The starting design is a nanobody that sits against a cytochrome from Enterobacteriaceae (possibly one domain of it), using all three CDRs and part of its framework.

Target: MTNETKPLTDFDQMMKDLSAENKPVEFGKYTFYVRPMTVAEYNIHTENDDKLSRDEETIFRCTMNKDGSQMFTNIEQVKLLNVQLRRVLIGNIAHLTLYIDPAVFEKK

Starting nanobody: QVQLVESGGGLVQAGGSLRLSCVVSGSISSFNIMGWYRQAPGKQRELVAAINSDGDTVYVDSVKGRFTISKDNAKKTVYLQMNSLKPEDTADYFCNLLQFGKEVENVWGQGTQVTVSS

Predicted starting complex, target first:
Amino acid sequence: MTNETKPLTDFDQMMKDLSAENKPVEFGKYTFYVRPMTVAEYNIHTENDDKLSRDEETIFRCTMNKDGSQMFTNIEQVKLLNVQLRRVLIGNIAHLTLYIDPAVFEKK
Amino acid sequence: QVQLVESGGGLVQAGGSLRLSCVVSGSISSFNIMGWYRQAPGKQRELVAAINSDGDTVYVDSVKGRFTISKDNAKKTVYLQMNSLKPEDTADYFCNLLQFGKEVENVWGQGTQVTVSS
């Protein structure tokens, strides 16, 4: 909270900032959270020529719970999601990875 | 509060069969994935089988053709029928529920031990 909070350590502030980077994604009445790929994950993604496994792996790694933890325990759970949800998740992850909103440079 | 209770584990000879049950207490969302995981001593917990709300299933290769996951929505129960059991199937078996609603819930049972003697 703005006026009454104790100062955060550098590590605590970094962890809070990482959680704030997860983008909410609406799918009907459900809210999912995604993060961008890291550089290493992006390289793995782009080097995989198998579109289906590539997208499943990226959804597995980059779909988050609200608290920032990983949502799926096993990649096979991703295979049980419907096609429309998988398209929405991968599309948002890719957008976050490749697009930098100019407003980000003014973020405090 | 959602809780999962597994049952049906025990000691069985190789080649035998067991049926595990997992009963859900509390609300189940219409959008969910349930599954069975197993963990042998000193090993990481691994997926065995999972089933979604529509009844679609996945299995790991080591159990295909031998194990069947199914559910009974009226009883809020998921089953694992384990046939042609092998000593390497010996493990603690855990039920899992991942469900989507106002909040995402990822719930685990306490486990039921399966021991397959040679």

Numbering runs sequentially along each chain, not by an antibody scheme. CDR3 lies on a hydrophobic patch formed by target strand residues Tyr30 and Phe32 and loop residues Met71 and Phe72. CDR1 reaches target Tyr30 and Leu85, and joins CDR2 on the helix carrying Glu76, Gln77 and Leu80. The framework covers target Thr73 and Asn74. All structures and outcomes here are computed predictions, not measurements.

## Design 1: N96Q

Asn96, at the base of CDR3, only grazes target Gln77. Once N96Q is in place, the nanobody is predicted to bind more tightly, and this becomes the template for further changes. Gln96 hydrogen-bonds to target Thr73 and Gln77, probably because the extra methylene brings its amide within reach.

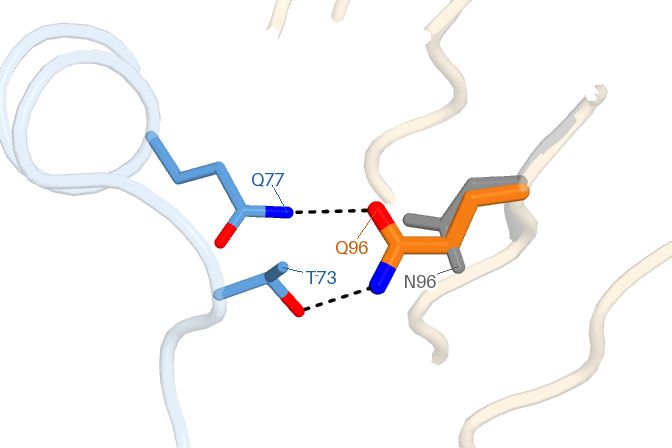
N96Q beside target Thr73 and Gln77, with the old side chain gray, the new one orange and target residues blue. The close-ups each come from a single predicted structure, whose polar contacts are dashed; the discussion ignores those that don't recur across predictions.

## Design 2: I33L

Ile33 in CDR1 rests on target Gln77 and Leu80. If I33L is made, predicted binding is poorer, so isoleucine stays. Leucine touches the same residues, and binder Gly101 gains a backbone hydrogen bond with target Thr31, so the contacts don't explain the loss.

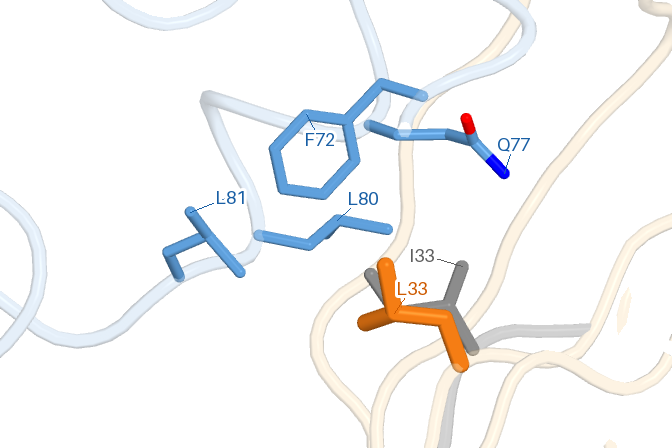
I33L with target Phe72, Gln77, Leu80 and Leu81.

## Design 3: L98N

Leu98 in CDR3 lies against target Phe72. If I had to sum up the prediction for L98N, it'd be much worse, and we keep leucine. The nanobody can no longer be placed reliably. My guess is that a short polar amide is a poor partner for that aromatic ring.

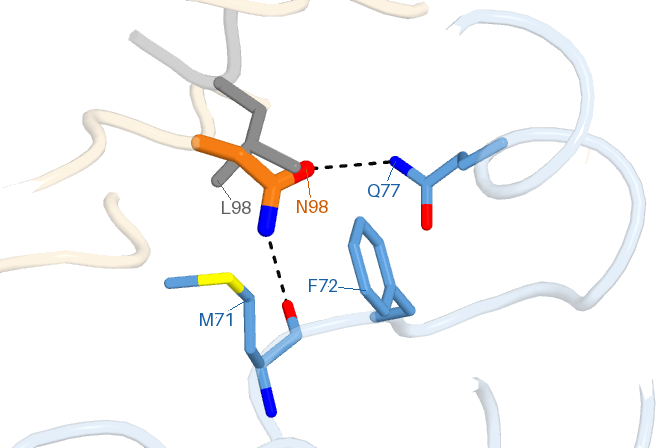
L98N with target Met71, Phe72 and Gln77.

## Design 4: S30A

Ser30 in CDR1 just brushes target Tyr30. With S30A, the nanobody is expected to bind about as before, and the template stands. Alanine makes no lasting contact, which suggests the serine hydroxyl contributes little.

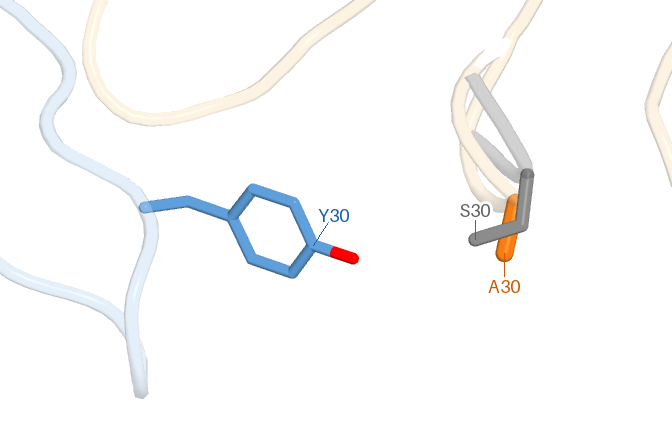
S30A near target Tyr30.

## Design 5: S30D+F31Y

Next to the binder's lightly engaged Ser30, Phe31 nestles among target Tyr30, Phe32 and Leu85. If S30D+F31Y is made, binding is predicted to be better, and both changes enter the template. Asp30 forms a salt bridge with target Lys29. Tyr31 keeps target Tyr30 and Leu85, leaves Phe32 and hydrogen-bonds to the Asn82 backbone. Either new polar contact could help, but this design can't separate them.

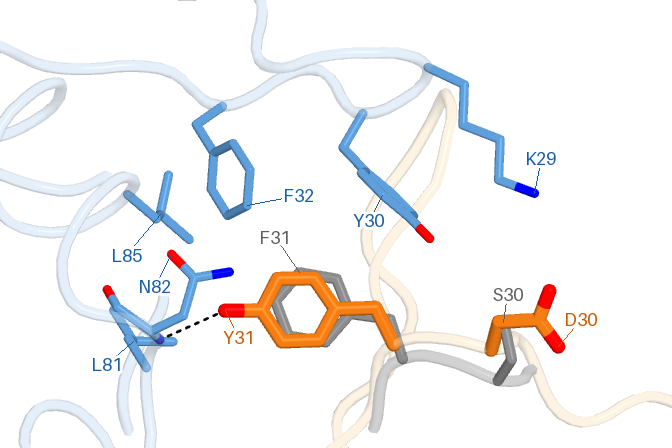
S30D+F31Y with target Lys29, Tyr30, Asn82 and Leu85.

## Design 6: N52T+F100W

Asn52 in CDR2 leans on target Leu80 and hydrogen-bonds to its backbone, while Phe100 in CDR3 sits among target Tyr30, Phe32, Met71 and Leu81. In brief, the prediction for N52T+F100W is far worse, and neither change is kept. No dependable pose emerges. Threonine may miss the backbone bond, tryptophan may be too bulky, or both.

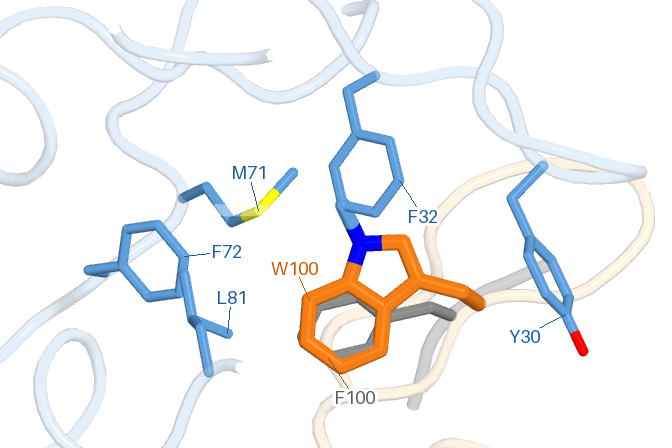
F100W with target Tyr30, Phe32, Met71, Phe72 and Leu81.

## Design 7: Q96N

Binder Gln96 bridges target Thr73 and Gln77. Once Q96N restores the original residue, the nanobody is predicted to bind more loosely, so glutamine stays. Asparagine loses both hydrogen bonds and hardly reaches target Gln77, supporting the idea that length matters here.

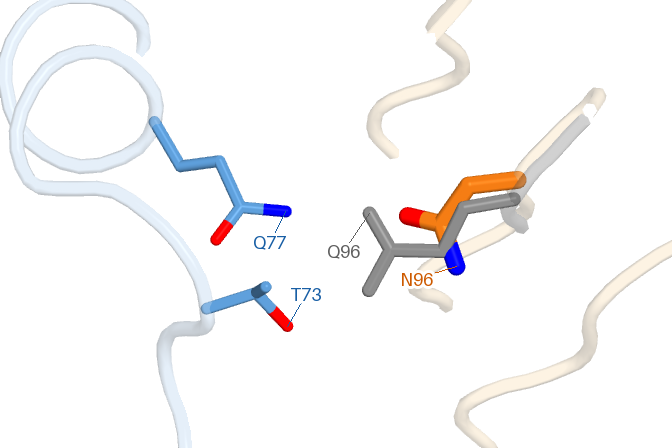
Q96N beside target Thr73 and Gln77.

## Design 8: T57Y+G101L

Thr57 in CDR2 skims target Leu80, and Gly101 in CDR3 hydrogen-bonds backbone to backbone with target Thr31. If T57Y+G101L is made, binding is expected to be much poorer, and the pair is dropped. Tyr57 remains peripheral. Leu101 loses the backbone bond and only grazes target Tyr30, although binder Glu103 gains a salt bridge with target Lys66. I suspect the loop needs glycine to approach the strand, but that change isn't tested alone.

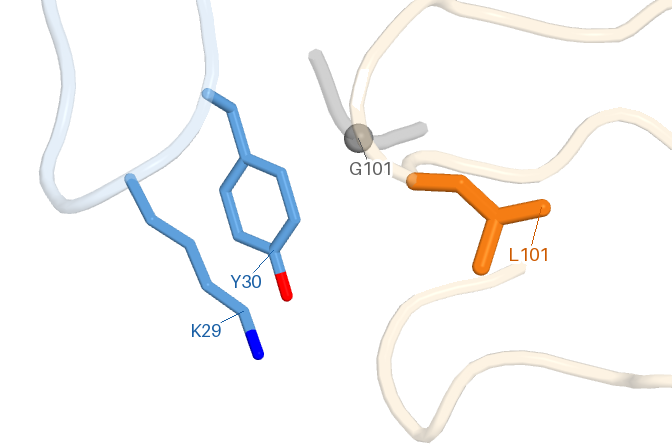
G101L near target Lys29 and Tyr30.

## Design 9: V104T

Val104 in CDR3 contacts target Met71. In a word, the prediction for V104T is better, and it joins the template. Threonine holds the same contact, and binder Tyr37 picks up packing against target Asn74. A hydroxyl on a valine-shaped side chain may suit a partly exposed site, though the contacts give no clear explanation.

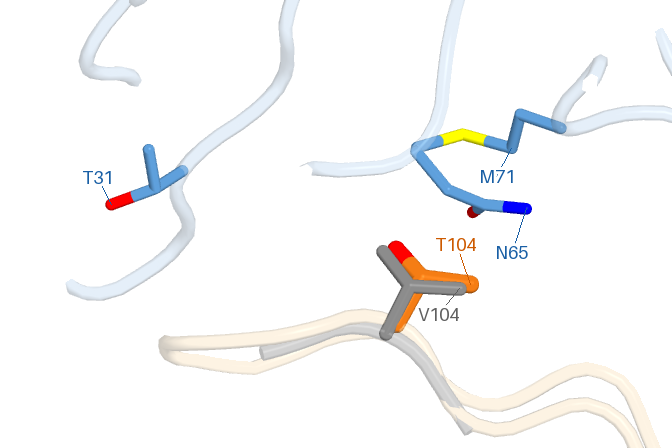
V104T with target Thr31, Asn65 and Met71.

## Design 10: Y31D

Binder Tyr31 lies against target Tyr30 and Leu85 and bonds to the Asn82 backbone. With Y31D, the nanobody is predicted to bind far more loosely, so tyrosine stays. Aspartate touches and hydrogen-bonds to target Tyr30 but gives up Leu85 and Asn82. Binder Phe100 trades target Met71 for Tyr30, and binder Tyr37 loses target Asn74. A small charged group probably covers this greasy surface poorly and is costly to desolvate.

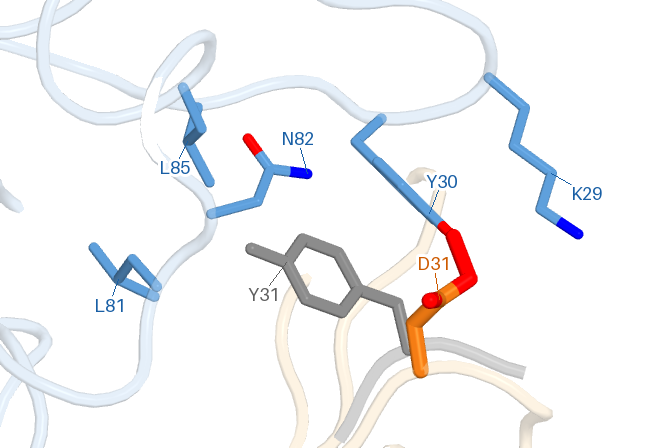
Y31D with target Tyr30, Asn82 and Leu85.

## Design 11: Y31M

The change again replaces binder Tyr31, with its contacts to target Tyr30, Asn82 and Leu85. If Y31M is made, predicted binding is comparable, and the template is unchanged. Methionine lacks the hydrogen bond but fits against target Tyr30, Phe32 and Leu85. Hydrophobic bulk seems to matter more here than the ring or its hydroxyl.

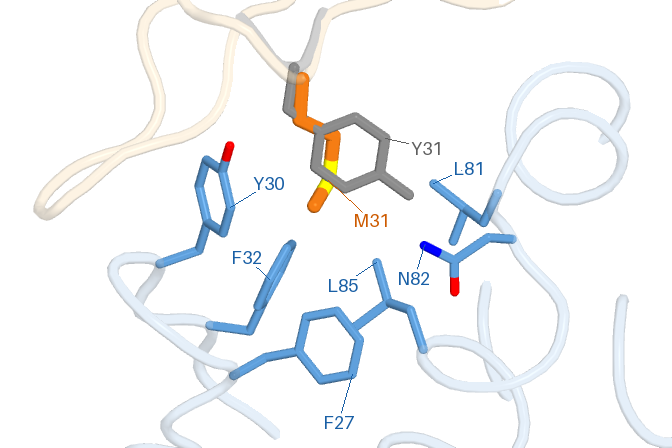
Y31M with target Tyr30, Phe32, Asn82 and Leu85.

## Design 12: E103Q

Glu103 in CDR3 forms a salt bridge with target Lys66. My word for the predicted effect of E103Q would be neutral, and glutamate is retained. Glutamine scarcely meets the lysine, so the bridge appears to be worth little, as is common for exposed ion pairs.

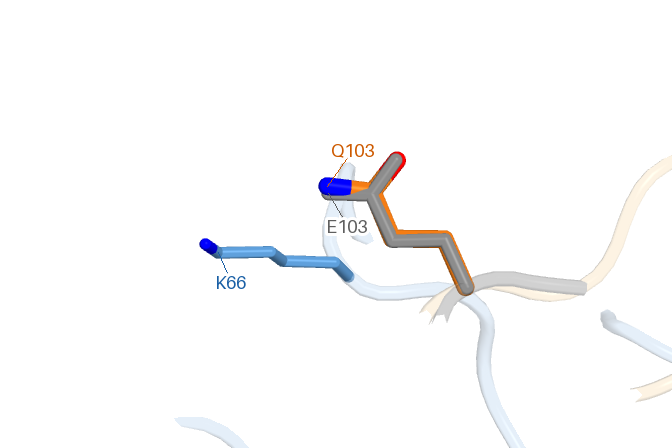
E103Q near target Lys66.

## Design 13: F100L

Binder Phe100 now sits among target Phe32, Met71, Phe72 and Leu81. Once F100L is introduced, modelled binding is much weaker, and we keep phenylalanine. Leucine touches target Tyr30, Phe32 and Met71 but misses Phe72 and Leu81, while binder Tyr37 gains a hydrogen bond to target Thr73. Filling this pocket apparently takes the reach and flat shape of the ring.

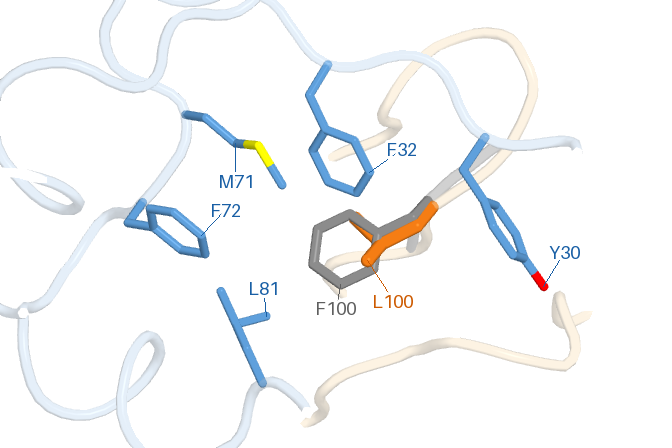
F100L with target Tyr30, Phe32, Met71, Phe72 and Leu81.

## Design 14: I51M

Ile51 in CDR2 makes only glancing contact with target Leu80. If I51M is made, binding is expected to be similar, so the template stands. Methionine is just as marginal, probably explaining the indifference. Elsewhere, binder Tyr37 hydrogen-bonds to target Thr73, and binder Phe100 exchanges target Phe72 for Tyr30.

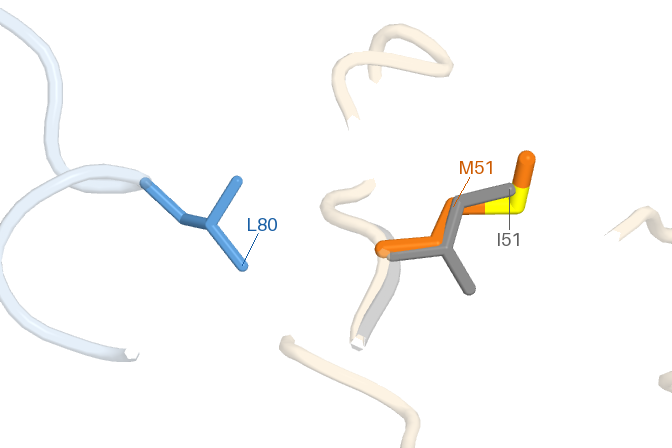
I51M near target Leu80.

## Design 15: N52F+T104V

Binder Asn52 holds target Leu80 through packing and a hydrogen bond to its backbone, and binder Thr104 meets target Met71. Summed up, N52F+T104V is predicted to be far worse, and it is discarded. The pose is too uncertain to read contacts. Valine undoes an earlier gain but was compatible with a defined pose before, so I suspect the bulky Phe52 as well, since its side chain cannot make asparagine's bond.

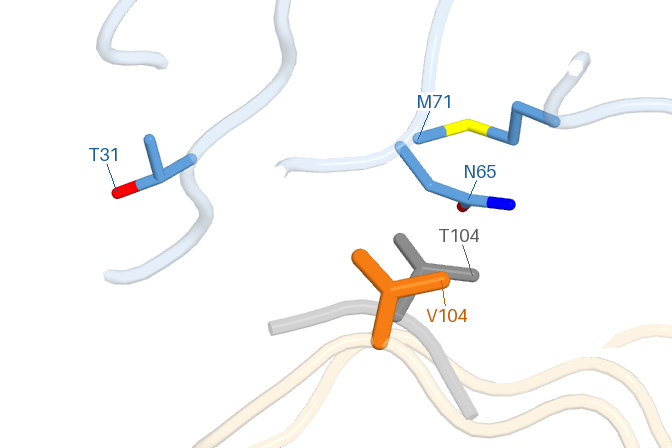
T104V, laid onto the earlier design's pose, with target Thr31, Asn65 and Met71.

## Design 16: V58T+T104K

Val58 in CDR2 rests on target Glu76 and Leu80, and binder Thr104 on target Met71. With V58T+T104K, the nanobody is predicted to bind much more loosely, and neither change is kept. Thr58 preserves its packing and hydrogen-bonds to target Glu76, whereas Lys104 finds no stable partner. Some contacts form elsewhere, but binder Tyr37, Asn52 and Phe100 lose packing on target Thr73, Leu80 and Leu81, respectively. The long, charged lysine seems the likelier cause, though either change could contribute.

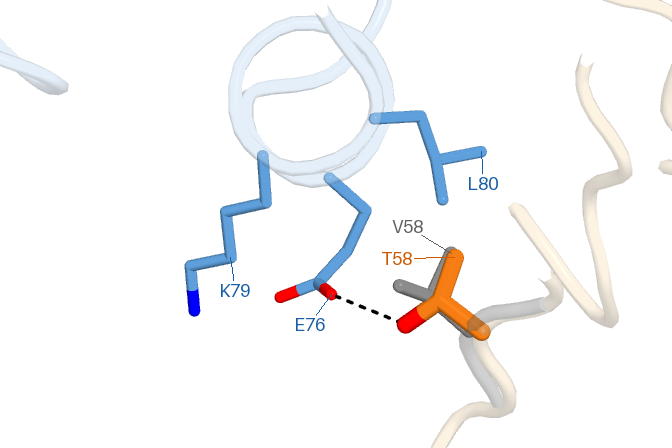
V58T with target Glu76, Lys79 and Leu80.

## Design 17: Q96E+T104H

Binder Gln96 hydrogen-bonds to target Thr73 and Gln77, while binder Thr104 touches target Met71. If Q96E+T104H is made, predicted binding is far poorer, and the template stays. Glu96 keeps both bonds and packs against target Thr73, which binder Tyr37 now hydrogen-bonds to. His104 contacts target Phe32 and Met71 and bonds to the Thr31 backbone. These contacts don't account for the drop, which might come from burying a charge at 96 or from crowding at 104.

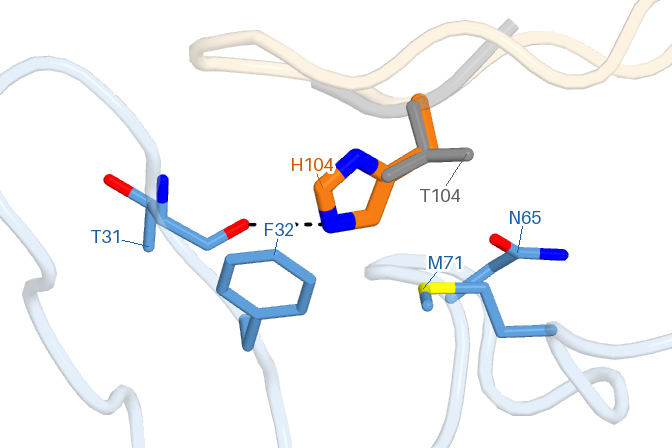
T104H with target Thr31, Phe32, Asn65 and Met71.

## What the target wants

The best is design 9, which carries S30D+F31Y+N96Q+V104T. It is predicted to bind far better than the start, and its interface is modelled with confidence.

Final nanobody: QVQLVESGGGLVQAGGSLRLSCVVSGSISDYNIMGWYRQAPGKQRELVAAINSDGDTVYVDSVKGRFTISKDNAKKTVYLQMNSLKPEDTADYFCQLLQFGKETENVWGQGTQVTVSS

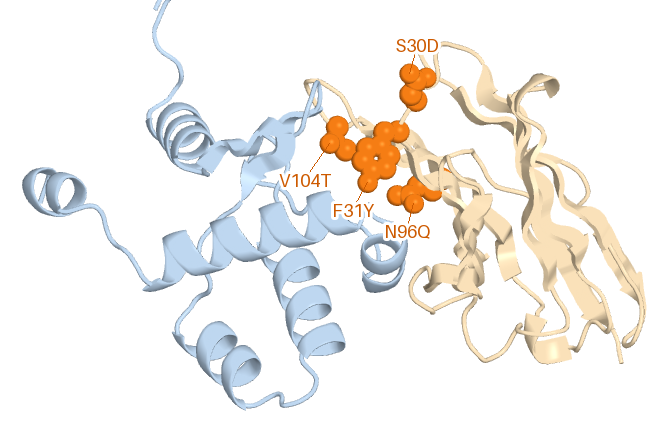
The final complex, with the target pale blue, the binder pale orange and side chains that differ from the start as orange spheres.

The predictions favor well-fitted hydrophobic side chains at the core. Binder Leu98 and Phe100 cover the patch around target Phe32, Met71 and Phe72, and tyrosine or methionine at binder position 31 covers target Tyr30 and Leu85. On the target helix, binder position 33 prefers isoleucine to leucine.

Around that core, they favor neutral polar residues of suitable size: binder Gln96 to reach target Thr73 and Gln77, and the compact Thr104 beside target Met71. Binder Asn52 and Gly101, which bond to the target backbone, look worth preserving, as does Asp30 opposite target Lys29, though that evidence comes from paired changes. Binder positions 51 and 103 tolerate the conservative changes tried.

The predictions argue against a small charged residue at binder position 31, a short polar one at 98 and a smaller aliphatic one at 100. Less certainly, they disfavor a negative charge at 96 and large side chains at 104. Extra contacts alone do not guarantee better predicted binding.